Side-chain preferences of a minibinder against the MHD2 domain of BAI1-associated protein 3

The target is the MHD2 domain of human BAI1-associated protein 3: DEAVAPLMKYLDEKLALLNASLVKGNLSRVLEALWELLLQAILQALGANRDVSADFYSRFHFTLEALVSFFHAEGQGLPLESLRDGSYKRLKEELRLHKCSTRECIEQF

The starting design is a minibinder of 75 residues: SKKESEADYEAAMIALEGVEAGLSEEEALEDFREYLREEGLDDPEEIARVERAFRAFFELFRRAKELISGGEENN

Predicted structure:
């Protein structure tokens, strides 16, 4: 959650500046590219085979949903349908599998 | 023109690709300059504008990736 707040504050400031200088209509295309970058970064963190706590998975879950809300921007950004498709679905499944495997390993101890 | 609109977008995309590949800003900027040459954009003021946009995109993507990948910001 610490990473989410600074990230969203940074993005809010920089995207506002970039939007003011972009040719009209390109903000959504930039947001799509940024969304994919962030999802891939999260996937890489999970795929690096980190045996991490439930707190780690909870942080990524809350980060992901906070970012969905941020990029949707109350309808002014990307549609929820776009945000929750593609790499998002893959990431949600990876988070689910990581969480289940961690719990199963602990319980089987 | 429409080339100006696409240059903004390509600045973002090339910056993104550079960050994902681990390039320095200058390495990625050279890729963007090659794009500008291939597209035939030769107005010095427009080139300067889109290169500034490129640098801003690169820093945005680099920092965003750093923030999300690090998990914690302790600086």
């Amino acid at each position: 959650d610490e990473a989410v707040a600074p990230l969203m504050k940074y993005l809010d400031e920089k995207l506002a500046l970039l939007n003011a200088s972009l040719v009209k209509g390109n903000l959504s295309r930039v947001l799509e590219a940024l969304w994919e970058l962030l999802l891939q970064a999260i996937l890489q963190a999970l795929g690096a085979n980190r045996d991490v706590s439930a707190d780690f998975y909870s942080r990524f879950h809350f980060t992901l949903e906070a970012l969905v809300s941020f990029f949707h921007a109350e309808g002014q950004g990307l549609p929820l349908e776009s945000l929750r498709d593609g790499s998002y679905k893959r990431l949600k499944e990876e988070l689910r599998l990581h969480k289940c495997s961690t719990r199963e390993c602990i319980e089987q101890f | 023109s429409k080339k100006e609109s696409e240059a903004d977008y390509e600045a973002a995309m090339i910056a993104l690709e550079g960050v994902e590949a681990g390039l320095s800003e200058e390495e990625a900027l050279e890729d963007f300059r090659e794009y500008l040459r291939e597209e035939g954009l030769d107005d010095p003021e427009e080139i300067a504008r889109v290169e500034r946009a490129f640098r801003a995109f690169f820093e945005l993507f680099r920092r965003a990736k750093e923030l999300i990948s690090g998990g914690e910001e302790n600086n």

All structures and binding outcomes described here are computational predictions, not measurements.

The first round applies D8V/F57M/A64Y to the starting design, and the variant ranks lower. No reliable binding mode is predicted, so only the original contacts can be interpreted. Binder Asp8, in helix 1, hydrogen-bonds to the backbone of target Val23, which a valine side chain cannot do. In helix 3, binder Phe57 rests on target Leu18, Leu22 and Val30, while binder Ala64 lies near several target leucines, where tyrosine may not fit. Any of the three mutations could be responsible.

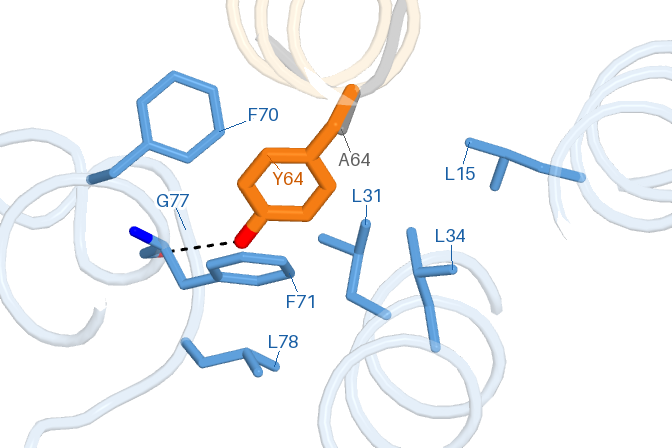
A64Y with target Leu15, Leu34 and Phe70, showing the old side chain in gray, the new one in orange and target residues in blue. These views use one predicted model apiece and draw its polar contacts as dashes; a bond that most other predictions lack is treated as absent in the text.

With M13F/L60Y, predicted affinity is essentially unchanged. Binder Phe13 extends the methionine's contact with target Ala33 to Leu34 and Leu37. Binder position 60 leaves target Tyr10 for Leu11, Leu15 and Phe70, hydrogen-bonding to the backbone of the last. However, the binder shifts, its Glu6 loses a salt bridge to target Arg29, and its Leu16 and Glu20 part from target Leu37. Gains and losses appear to cancel, and the starting design is retained.

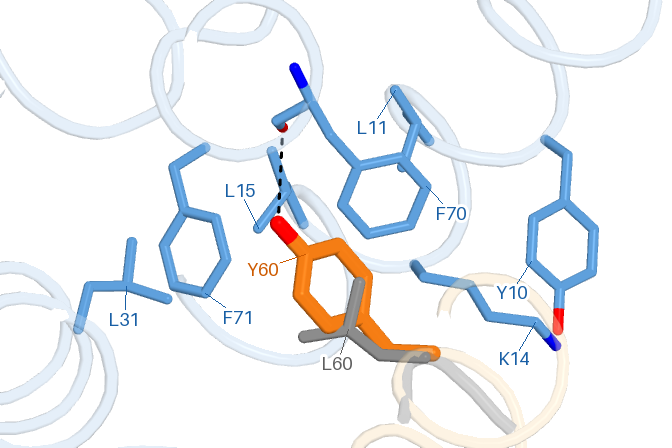
L60Y with target Tyr10, Leu11, Leu15 and Phe70.

The calculation disfavors D8Y/L60A, for which it yields no dependable complex. The pair puts a bulky ring in place of the aspartate beside target Leu22 and Val23, and shortens the leucine that lies against target Tyr10. Crowding and lost packing are both plausible causes.

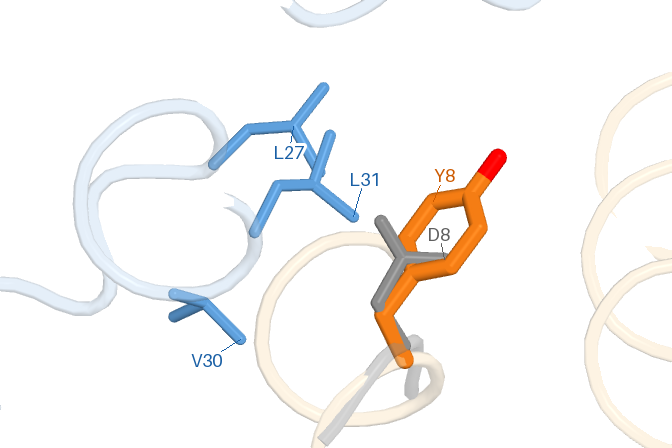
D8Y with target Leu27, Val30 and Leu31.

The single mutation D8Q is computed to be favorable. Binder Gln8 preserves the contact with target Leu22 and the bond to the Val23 backbone, and adds hydrogen bonds to the Ser21 backbone and to Asn26, although binder Ser5 gives up one bond to that asparagine. Glutamine is longer than aspartate and can donate as well as accept hydrogen bonds, which probably suits the exposed backbone around this target loop. The variant becomes the running best.

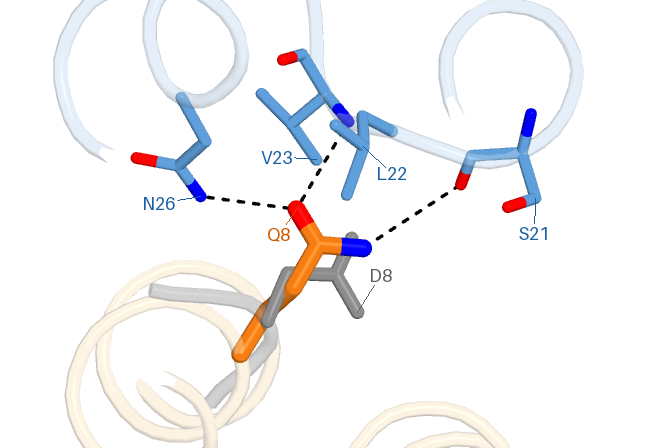
D8Q with target Ser21, Leu22, Val23 and Asn26.

Predicted affinity decreases when S5R is added, one turn earlier in helix 1. The arginine keeps the backbone hydrogen bond to target Asn26 and gains packing on Val23. Some contacts form elsewhere, but binder Gln8 loses its bond to target Ser21 and binder Lys65 leaves target Leu37. The long side chain may disturb how the helix is seated, and serine stays.

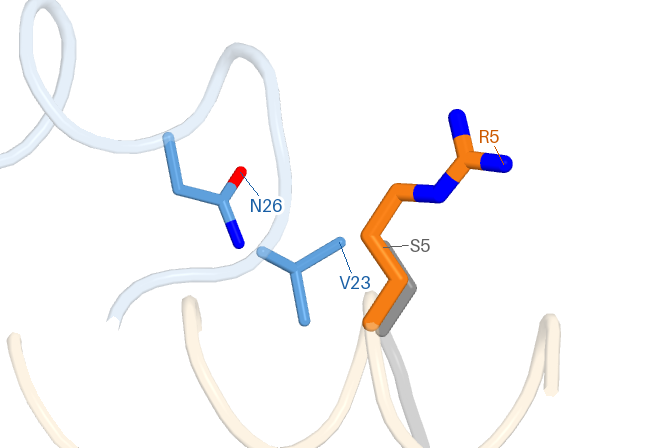
S5R with target Val23 and Asn26.

The next round, E20L/L60A/F61Y, ranks far lower than the running best. Its placement on the target is too uncertain to analyze. Before mutation, binder Glu20 touches target Leu37, binder Leu60 only grazes the surface, and binder Phe61 lies against target Leu34 and Leu37. A hydroxyl could be costly among those leucines, although its effect cannot be separated from the other two changes.

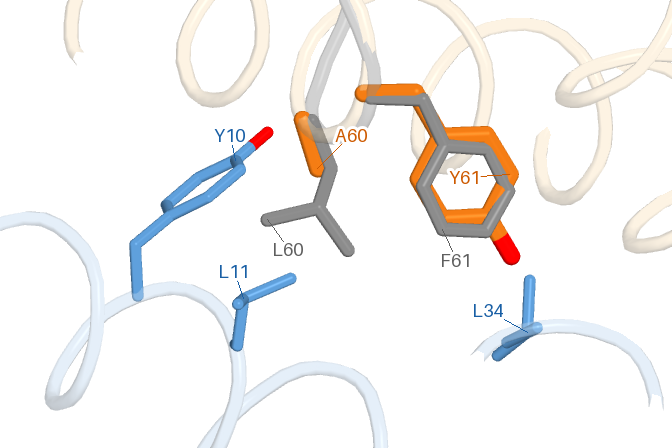
L60A/F61Y with target Tyr10, Leu11 and Leu34.

Q8F/F61L is strongly disfavored by the calculation, again without a credible bound structure. Phenylalanine cannot reproduce the side-chain hydrogen bonds of binder Gln8, and leucine offers target Leu34 and Leu37 less surface than the ring it replaces. Either loss might destabilize the complex.

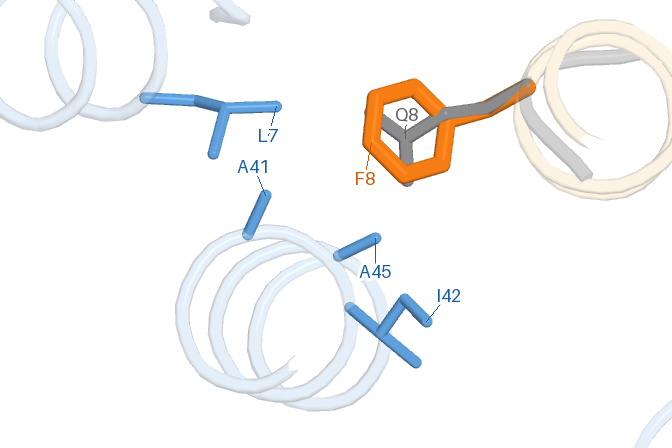
Q8F with target Leu7, Ala41, Ile42 and Ala45.

At the end of helix 3, E72L/E73L increases predicted affinity. Neither glutamate has a persistent partner, whereas binder Leu72 meets target Ile42, Ala45, Phe60 and Thr63, and binder Leu73 also reaches target Ala45. The leucines appear to extend the interface over a largely nonpolar patch ill suited to carboxylates. Both join Gln8 in the running best.

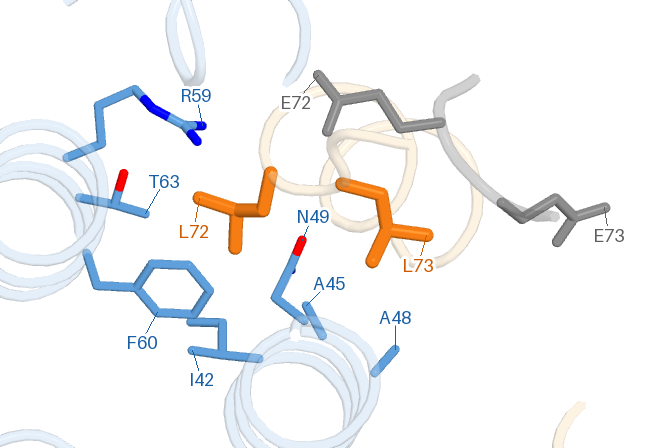
E72L/E73L with target Ile42, Ala45, Phe60 and Thr63.

L72M ranks about level with that design. The methionine trades the leucine's partners for target Ala3 and Arg59, with a backbone hydrogen bond to the latter, while binder Leu73 moves from target Ala45 to Ile42 and Asn49. This end of the binder seems able to rearrange at little cost, but without a clear gain Leu72 is kept.

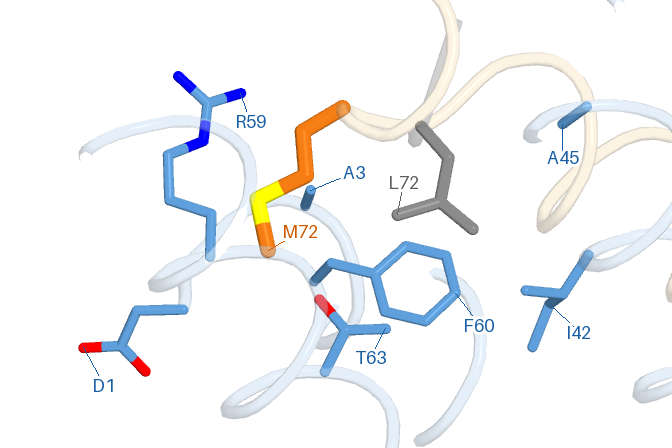
L72M with target Ala3, Ile42, Arg59 and Phe60.

L72F is computed to be roughly neutral. The ring covers target Ile42, Phe60 and Thr63 as leucine does, though not Ala45, and binder Glu20 loses touch with target Leu37. Additional hydrophobic bulk apparently brings no advantage here, and the running best stands.

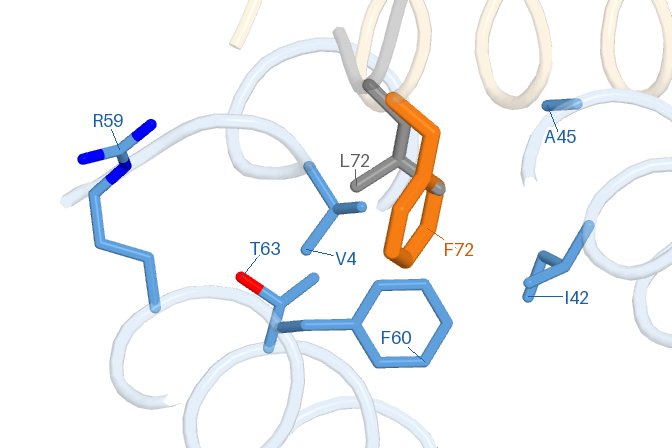
L72F with target Ile42, Ala45, Phe60 and Thr63.

In helix 1, E20Y is computed to be unfavorable. Like the glutamate, the tyrosine lies against target Leu37, and it adds packing on Gln40 and hydrogen bonds to the backbone of Glu36 and Leu37. Binder Lys65 loses its own contact with target Leu37, but the contacts as a whole do not explain the decline.

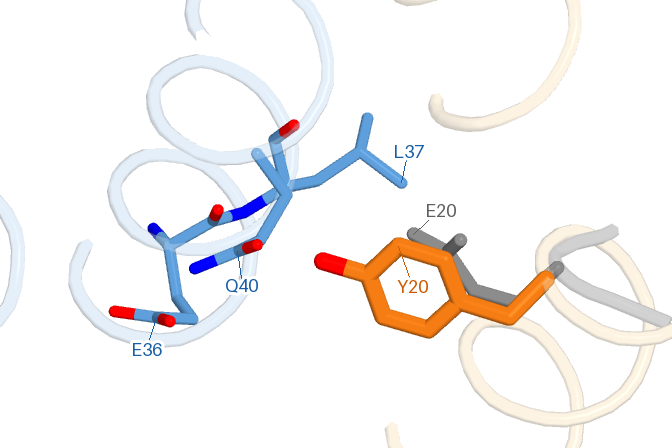
E20Y with target Glu36, Leu37 and Gln40.

Predicted affinity decreases sharply with Q8F/F61L/G71L, and no trustworthy binding mode emerges. Binder Gly71 originally only skims target Ala3, so the effect of leucine there is unclear. The other two mutations have already ranked far lower as a pair, which suggests that binder Leu72 and Leu73 cannot compensate for them.

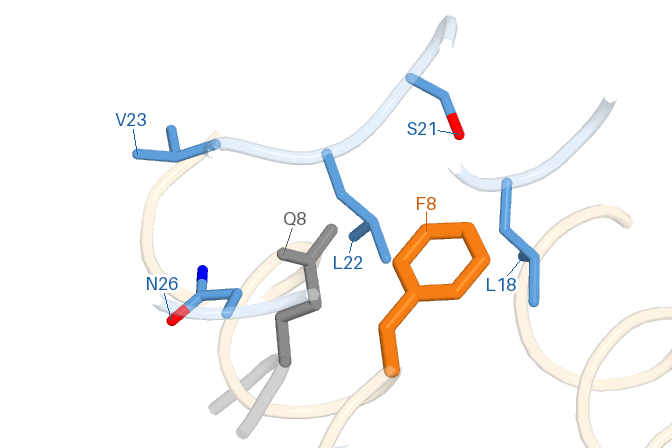
Q8F with target Ser21, Leu22, Val23 and Asn26.

The S5F/Y9F variant ranks lower than the running best. Binder Phe5 keeps the backbone bond to target Asn26 and spreads over Val23, Asn26 and Arg29, while binder Phe9 leans on target Arg29 as the tyrosine does. Binder Glu59 even gains a salt bridge to target Lys14. The contacts offer no evident reason for the result, a reminder that more contact need not raise predicted affinity.

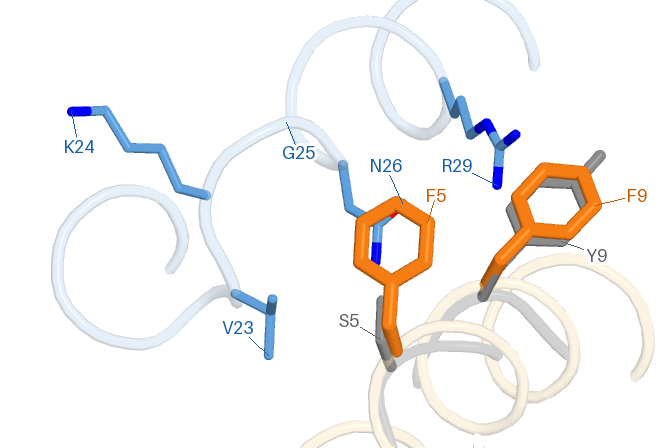
S5F/Y9F with target Val23, Asn26 and Arg29.

S5F/L72A is computed to be strongly unfavorable. Binder Phe5 again lies around target Asn26, while binder Ala72 keeps target Thr63 but exchanges Ile42, Ala45 and Phe60 for Ala3 and Val4. Since methionine and phenylalanine are tolerated at position 72, and the previous S5F variant falls less far, a large nonpolar side chain probably matters there. L72A is not tested alone, however.

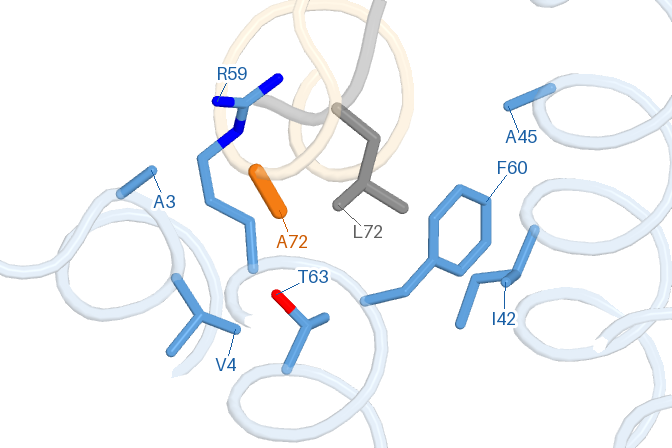
L72A with target Ala3, Val4, Ile42, Phe60 and Thr63.

The calculation favors Y9K/R63H/L67Y. In helix 3, binder Tyr67 retains the leucine's contacts with target Pro6 and Leu7, leaves Tyr10 and hydrogen-bonds to the Ala3 backbone. Binder His63 takes over the arginine's contact with target Tyr10. In helix 1, binder Lys9 stays against target Arg29, despite their like charges, and also reaches Asn26. Elsewhere, binder Ser5 regains its second bond to target Asn26 and binder Leu60 settles on target Leu11 and Lys14, while binder Glu59 and Leu72 lose contacts. The new tyrosine bond may contribute, but no mutation is isolated, and all three are carried forward.

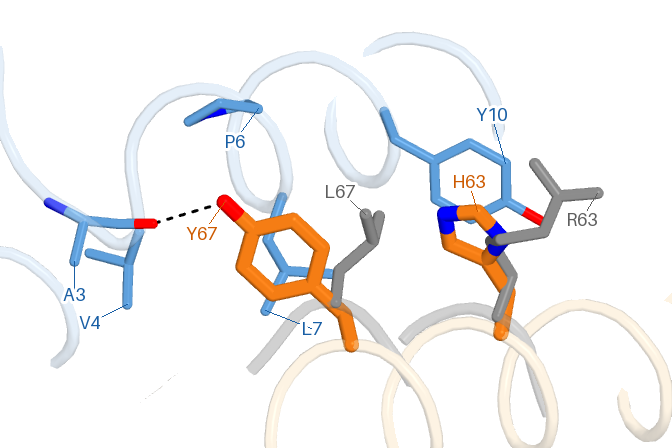
R63H/L67Y with target Ala3, Pro6, Leu7 and Tyr10.

Adding A12V in helix 1 increases predicted affinity. The alanine scarcely reaches target Arg29 and Val30, whereas valine packs against both. With no other contacts changing, its extra methyl groups most likely fill a small gap between the helices, and the mutation is kept.

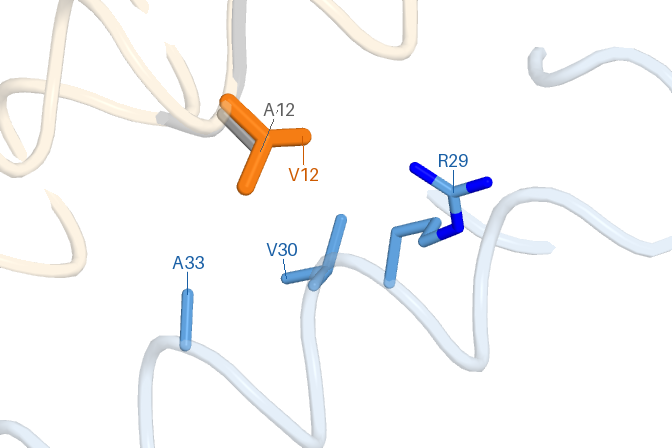
A12V with target Arg29, Val30 and Ala33.

The best design overall carries D8Q/Y9K/A12V/R63H/L67Y/E72L/E73L, ranks far higher than the start and has a confidently predicted interface. Its sequence is: SKKESEAQKEAVMIALEGVEAGLSEEEALEDFREYLREEGLDDPEEIARVERAFRAFFELFRHAKEYISGGLLNN

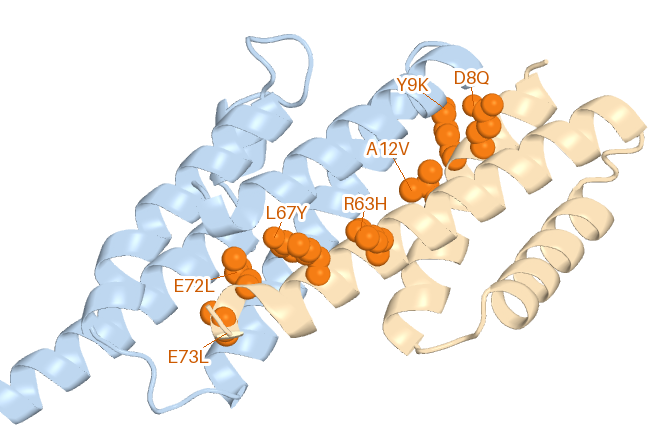
The final complex, with the target in pale blue, the binder in pale orange and side chains that differ from the start as orange spheres.

Against this target, the predictions favor a long hydrophobic face with hydrogen bonds near its ends. Binder Phe57, Phe61 and Ile68, flanked by Leu16 and Leu60, cover a strip that includes target Leu7, Leu18, Val30, Leu34, Leu37 and Ile42. The best-supported individual choices are glutamine at binder position 8, bonding to target Asn26 and the adjacent loop, and a small branched residue at position 12, facing target Arg29 and Val30. Positions 72 and 73 are favored as a nonpolar pair, with leucine, methionine and phenylalanine comparable at 72. Binder Lys9, His63 and Tyr67 are supported only as a group.

The predictions disfavor arginine at binder position 5 and tyrosine at 20. On the weaker evidence of combined mutations, they also argue against phenylalanine at 5, hydrophobic or aromatic residues at 8, tyrosine at 64, alanine at 60 or 72, and replacement of Phe57 or Phe61.